Antibody Fv designs against the cell division protein SepF from Synechococcales

Target sequence: MNQFTQERSQELLVIRPQTVTEGMSAVLAVRSQKTVVLDLSGMDRAQAQRTADFVSGGVRAVDGEEHRLGEHVFLMTPAGVQVTLN

Starting Fv, numbered sequentially along each chain (H: marks heavy, L: light; target residues have no prefix): VH: QVQLVQSGAEVKKPGSSVKVSCKASGGTSSNLVIGWVRQAPGQGLEWVGSVLIIYDIINYARKFQGRVTITADKSSNIAYMELTSLRFEDTAVYYCARERDDEDSPEDYLFFNGLDVWGQGTTVTVSS VL: QSALTQPPSASGSPGQSVTISCTGTYNNIGYTDYVSWYQQHAGKVPKLMIFEVNKRPSGVPDRFSGSKSGNTASLTVSGLQAEDEADYYCSSFDRSLTAAVFGGGTKLTVL

This is the structural model for those sequences.
Amino acid sequence: MNQFTQERSQELLVIRPQTVTEGMSAVLAVRSQKTVVLDLSGMDRAQAQRTADFVSGGVRAVDGEEHRLGEHVFLMTPAGVQVTLN
Amino acid sequence: QVQLVQSGAEVKKPGSSVKVSCKASGGTSSNLVIGWVRQAPGQGLEWVGSVLIIYDIINYARKFQGRVTITADKSSNIAYMELTSLRFEDTAVYYCARERDDEDSPEDYLFFNGLDVWGQGTTVTVSS
Amino acid sequence: QSALTQPPSASGSPGQSVTISCTGTYNNIGYTDYVSWYQQHAGKVPKLMIFEVNKRPSGVPDRFSGSKSGNTASLTVSGLQAEDEADYYCSSFDRSLTAAVFGGGTKLTVL
């Protein structure tokens, strides 16, 4: 079962960027204590990889966590937010 | 316009389980969030949980955690709520409802944005 | 023991204005603008009247308005009409619960 249950108090935001620059919103949202679904499946493969690498680094820099939901889909959580895989 | 149609009324014994379905149709978007709200006779509204169907992201009210399972079939836009170990106080009308979707911004899809479309309700009666 | 406190009843005469309060905490109404109001007539499903504190869905008359200050949200019904007689529920996101929470409801009576 590919379900995720949010156990802590955070808003959830879905970001579907078309550019690497649009993907930067995910880092800012996590820094602002929001949980983010980053869905890169609308980007070409090279741009999706660059965006994933940038956002992963940025989220780590603010002590956030990254969880893969699919090939190009990620759940990103602020520090202290726990996720339970169901 | 989006419509939500729920499964029919259920009469259950204490200790059993119930599974209620909610089918969304009529111009649904990829951001479909279905919330579950119950209302016991003569009582107010109580949030049970919700699901963002496309990513299977689920939130549960703490009160129901461990007894409720929310699932979804994204190919058919059907959400399910299963409540186990039923008690007499679980007797209620169970509603599904859609969260309002701000389609103008890829960054602004949030849970809890207001339930703007409601199913007809499913009466669950727990009786011995 | 609703997470949001509403008066159990409110009343007014036709043409008057009535304000229904909804008091929460710093973790819900005081934190977020994701505050909604629902109208429910007897035997009917709830209807969204206000979202994001003060916005109206299409088809909701402008005599329904919302606001908040601190930890308290308010629904004001002006130009009160007989069909406004219903139960009214506030709801809010609550960050400590990762959940929607509802008020206990207010029965509005038109005299």

All structures and binding changes here come from computational prediction, not measurement.

The first candidate combines H:I58V in CDR-H2 with H:P106R in CDR-H3. H:I58 packs against Q3 and pairs its backbone with F4 and Q6, while H:P106 has no stable contact. Together the edits improve predicted binding. Valine keeps the pairing and adds T5, and arginine forms a salt bridge with E22, a plausible source of the gain. This becomes the incumbent, the best design so far.

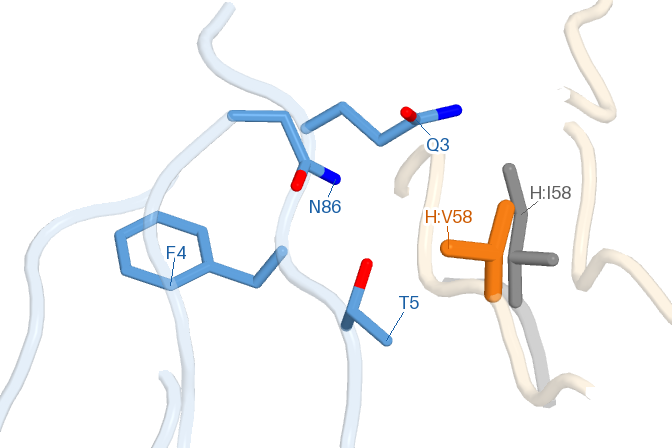
H:I58V near Q3, F4 and T5, with the old side chain gray, the new one orange and target residues blue. In every panel, a dashed line is a polar contact in that particular model; only those that persist from model to model count as bonds in the text.

Next come H:D56T and H:V58W, at CDR-H2 residues that both touch Q3 and pair with the backbone of F4. Versus the incumbent, this is probably a far weaker binder. The model cannot place it reliably, so any reason is tentative: tryptophan may crowd the pairing, or the aspartate's hydrogen bond to Q3 may be missed.

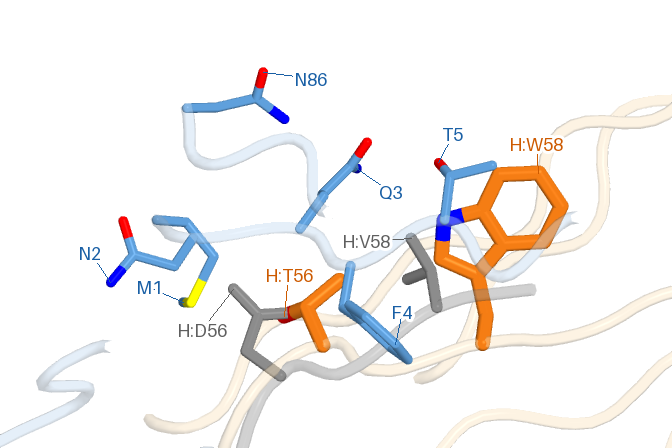
H:V58W and H:D56T beside target residues M1 to T5.

H:V58A trims the valine lying against Q3 and T5, and H:N59Q lengthens a neighbor that hydrogen-bonds to Q6. In a word, the prediction is worse. The binder shifts, alanine only grazes T84 and N86, and glutamine finds no lasting partner. Alanine favors extended backbone less than valine does, which may loosen the pairing.

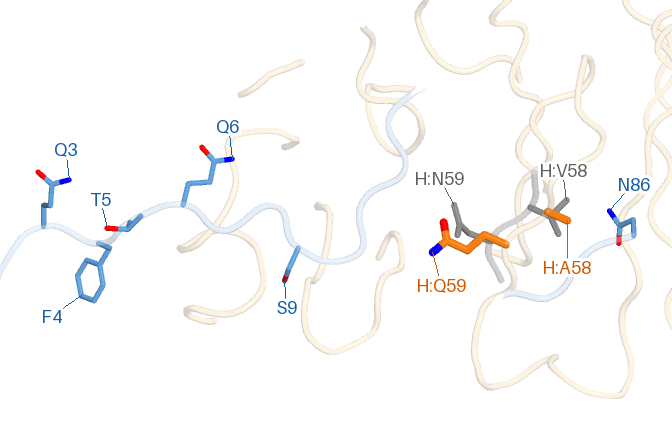
H:V58A and H:N59Q near Q3, F4, T5 and Q6.

H:N31I removes a CDR-H1 hydrogen bond to R16, and L:T98D changes a CDR-L3 residue resting against R8. Predicted affinity is lower than the incumbent's. The Fv binds in a different orientation, with isoleucine unengaged and aspartate hydrogen-bonded to T19 and T21. Losing a polar partner for R16 may be responsible.

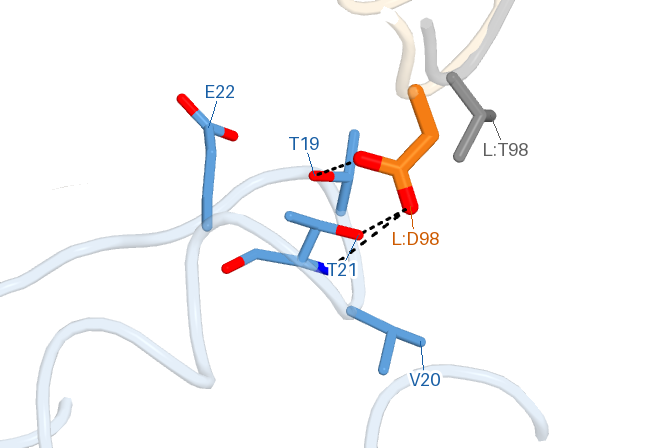
L:T98D near T19 and T21, with the old binder overlaid on the new pose.

Here H:F111M and L:T32S are examined. The CDR-H3 phenylalanine packs against L12, and the CDR-L1 threonine has no regular contact. Modelled binding is essentially unaffected. Methionine still meets L12 and serine stays free, suggesting that this leucine accepts a nonaromatic hydrophobic partner. Neither edit is kept.

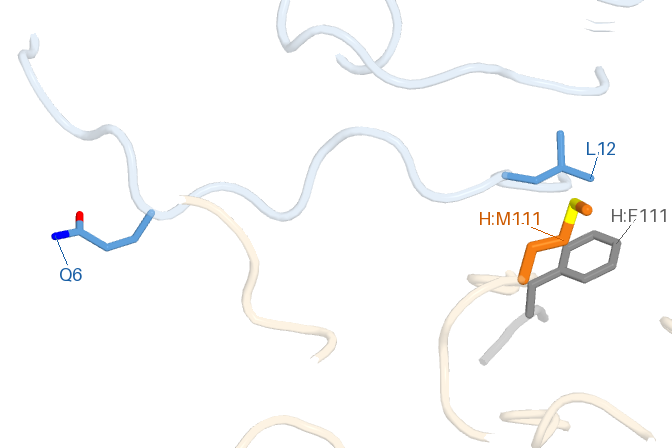
H:F111M near Q6 and L12.

H:V58I restores isoleucine beside Q3 and T5, while H:Y109S shrinks a CDR-H3 residue lying against E11. The pair has little effect on predicted binding. Isoleucine preserves the backbone pairing, and serine keeps E11 while hydrogen-bonding to the backbone of L12. Either beta-branched residue seems to suit H:58, which points toward H:P106R as the earlier gain. The incumbent stays.

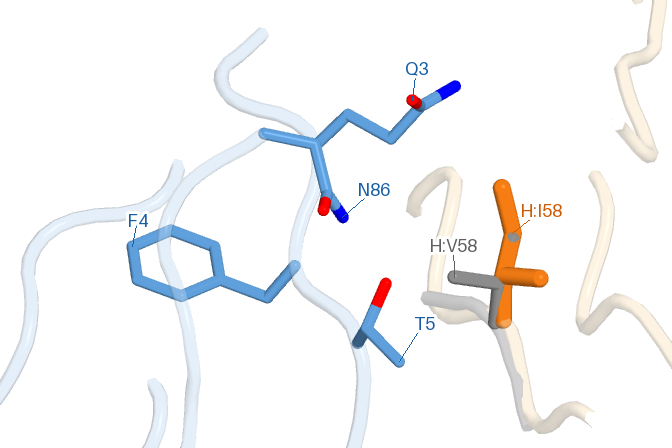
H:V58I beside Q3, F4 and T5.

H:V58A returns, again trimming the contact with Q3 and T5, now with L:S96I at an unengaged CDR-L3 position. This variant is probably the weaker binder. The Fv shifts, alanine merely brushes N86, and isoleucine makes no stable contact. Two setbacks with different companions implicate the alanine.

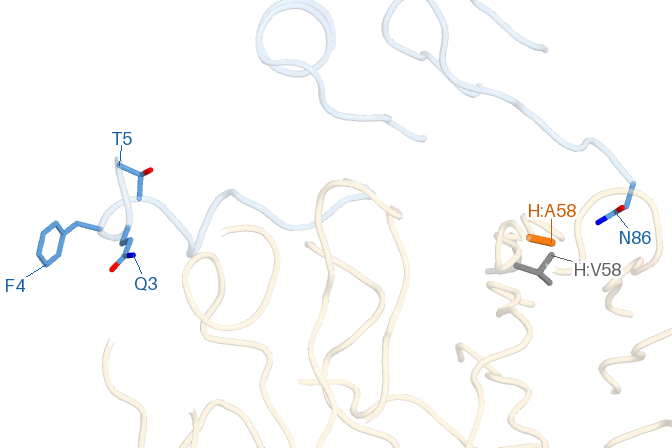
H:V58A near Q3, F4, T5 and N86.

H:D108S alters a CDR-H3 residue that only skims L12 and L13, and L:T98D again replaces the threonine against R8. The computed verdict is much better. In a shifted pose, serine pairs its backbone with V14, H:L110 pairs with L12, and H:S30 reaches R16, although H:D56 loses Q3. The new aspartate only grazes Q6, S9 and Q10. Removing a charge beside a hydrophobic strand may let CDR-H3 lie along it, but neither edit is isolated. Both enter the incumbent.

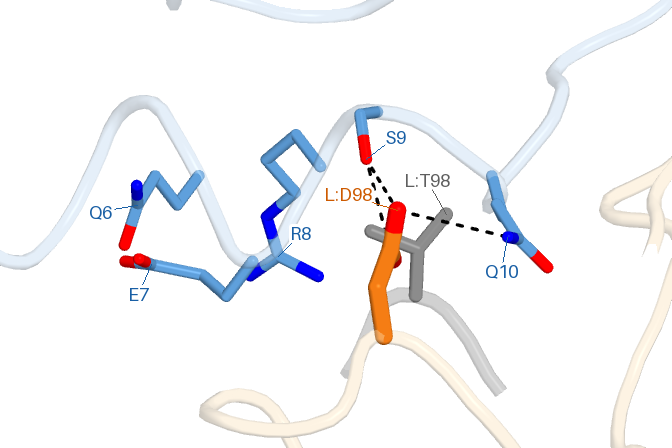
L:T98D beside target residues Q6 to Q10.

H:S30A removes a CDR-H1 hydroxyl bonded to R16. H:Y55W replaces a CDR-H2 tyrosine that hydrogen-bonds to R16 and D39 and packs against V37 and V73. Predicted affinity is far lower. The binder relocates, with tryptophan against V27, R31 and V62 and alanine just reaching R31. Dismantling the polar network around R16 is the likely cause.

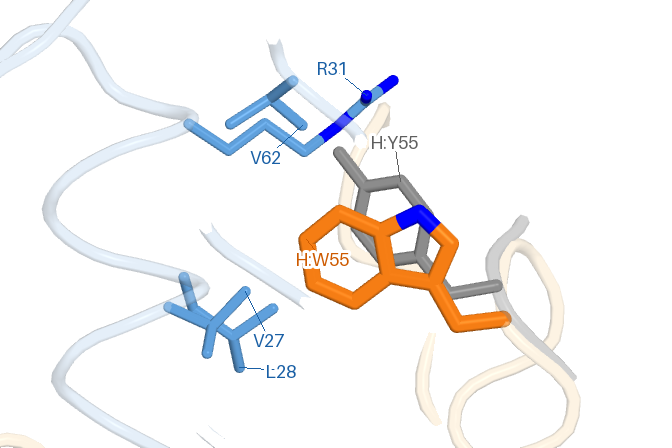
H:Y55W near V27, R31 and V62, with the old binder overlaid on the new pose.

The next candidate tests H:Y55F, deleting the hydroxyl at R16 and D39, with H:R106G, at a residue that pairs with the R16 backbone and contacts Q18 and E22. Modelled binding is greatly diminished. In another binding mode, phenylalanine meets V27 and A61 and glycine is unengaged. Either lost anchor could explain this.

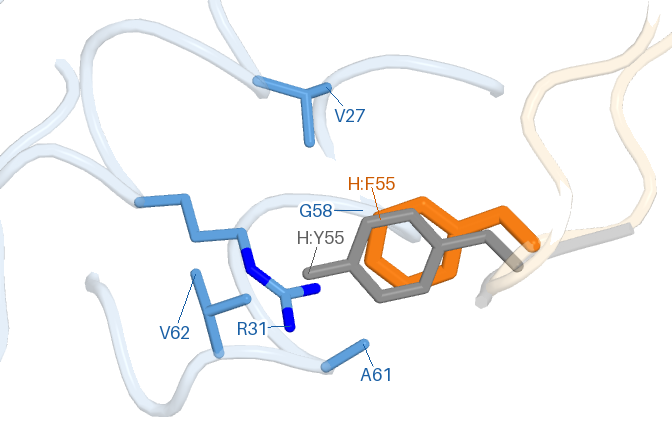
H:Y55F near V27 and A61, with the old binder overlaid on the new pose.

H:Y55F, again at the R16 and D39 contact, is now paired with H:S105I, where the CDR-H3 serine lightly touches R16. These edits severely impair predicted binding. The Fv again moves, putting phenylalanine on V27 and isoleucine on L13, L28 and A29. Every replacement of H:Y55 displaces the binder, suggesting that its hydroxyl helps fix the orientation.

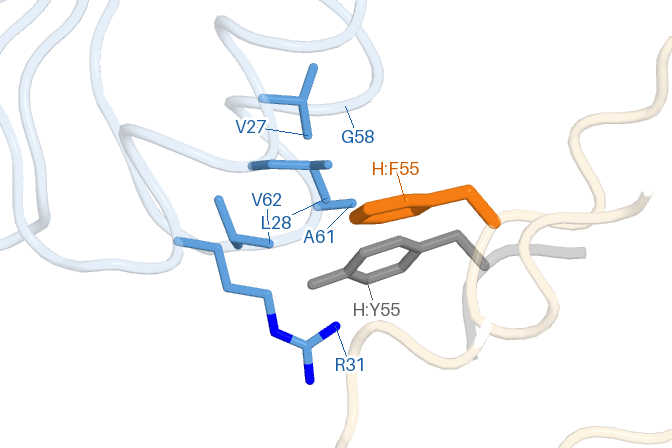
H:Y55F near V27 and L28, with the old binder overlaid on the new pose.

H:R106W gives up the salt bridge to E22 and accompanies L:A99S, at a CDR-L3 position with no steady partner. This is probably a stronger binder than the incumbent. Tryptophan retains the R16 backbone pairing and packs against I15, E22 and S25; serine remains unengaged, and H:D56 regains Q3. A broad ring seems to suit this patch between strand and helix better than a charge does. Both edits carry forward.

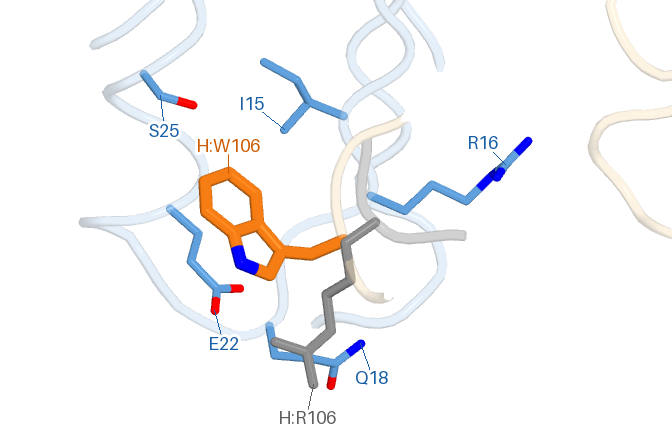
H:R106W among I15, R16, E22 and S25.

H:S30D changes the serine bonded to R16, and H:I57P changes a CDR-H2 residue packed against Q6 and L12. In short, the prediction is much worse. No reliable complex emerges. Proline could distort the backbone between H:D56 and H:V58, both paired with the target, though the aspartate may also contribute.

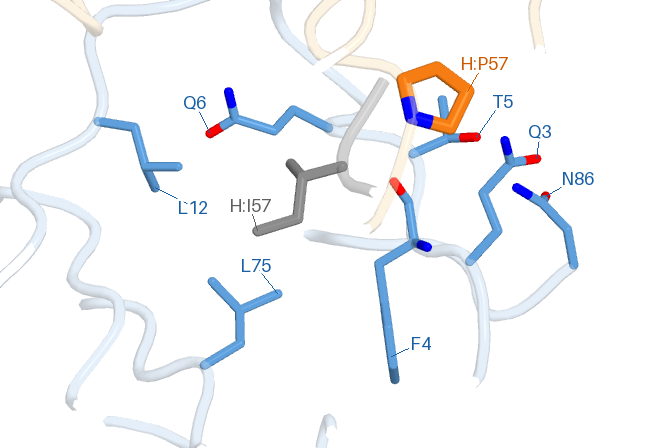
H:I57P near Q6 and L12, with the variant overlaid on the earlier design's pose.

H:L52Y enlarges a CDR-H2 residue just within reach of L12 and V14, while L:F93S removes a CDR-L3 ring lying against S9. Expected affinity is much lower. The model again finds no convincing placement, so crowding by tyrosine and a cavity left by serine are only conjectures.

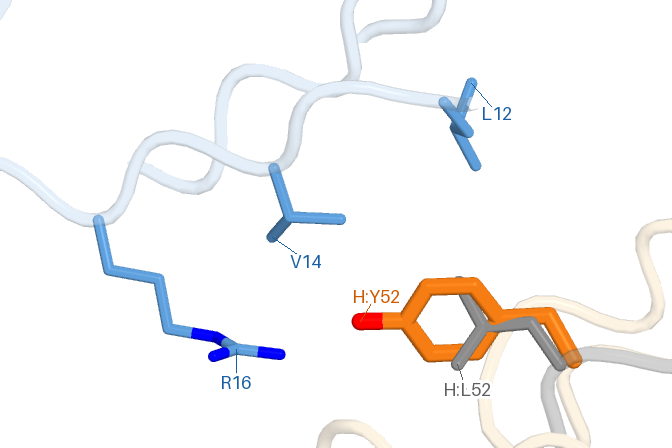
H:L52Y near L12, V14 and R16, with the variant overlaid on the earlier design's pose.

Here the edits are H:N31E, at a hydrogen bond to R16, and L:R95Q, at a CDR-L3 residue whose backbone bonds to R8. Computed binding drops sharply. Glutamate forms a salt bridge with R16, but H:S30 and H:Y55 each lose a hydrogen bond to that arginine, and glutamine loses R8. The new charge pair may disrupt more than it supplies.

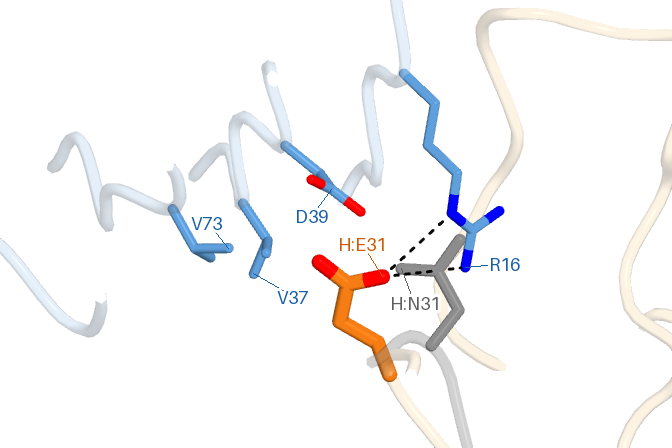
H:N31E near R16 and D39, with the old binder overlaid on the new pose.

H:I57V shortens the side chain against Q6 and L12, and H:V58W enlarges the residue paired with F4 and Q6. The combination greatly weakens predicted binding. Valine touches F4 instead, while tryptophan lies against M1 and Q3 without the backbone pairing. Both candidates carrying H:V58W fare badly, suggesting that its bulk is unwelcome.

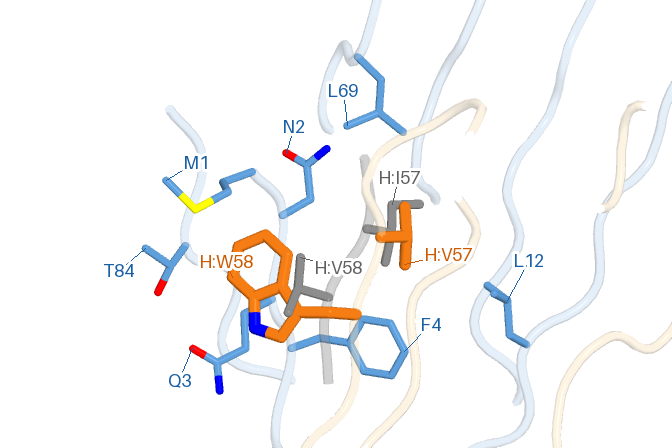
H:V58W and H:I57V near M1, Q3, F4 and L12.

The best design carries H:I58V, H:P106W, H:D108S, L:T98D and L:A99S. Its interface is confidently modelled, now with a salt bridge from L:D98 to R8, and its predicted binding is far better than the start's.

Final sequence: VH: QVQLVQSGAEVKKPGSSVKVSCKASGGTSSNLVIGWVRQAPGQGLEWVGSVLIIYDIVNYARKFQGRVTITADKSSNIAYMELTSLRFEDTAVYYCARERDDEDSWESYLFFNGLDVWGQGTTVTVSS VL: QSALTQPPSASGSPGQSVTISCTGTYNNIGYTDYVSWYQQHAGKVPKLMIFEVNKRPSGVPDRFSGSKSGNTASLTVSGLQAEDEADYYCSSFDRSLDSAVFGGGTKLTVL

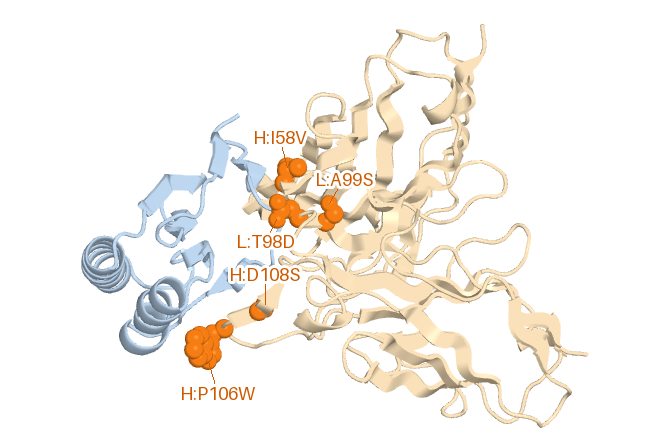
The final complex, with the target pale blue, the binder pale orange and side chains differing from the start as orange spheres.

The predictions favor a binder that pairs backbone with two stretches of SepF: F4 and Q6 through H:56 and H:58, and L12, V14 and R16 through H:110, H:108 and H:106. They favor valine or isoleucine at H:58, serine at H:108, a broad aromatic at H:106, and hydrophobic cover for L12 from H:57 and H:111. R16 appears best served by neutral hydrogen-bonding partners, H:S30, H:N31 and especially H:Y55, which also engages D39. Aspartate at L:98 complements R8 in the final pose.

They argue against replacing H:Y55, putting alanine or tryptophan at H:58, and, more tentatively, placing proline in the paired CDR-H2 segment, enlarging H:L52, shrinking L:F93 or adding acids at H:30 or H:31. Because every candidate changes two residues, these single-position preferences remain inferences.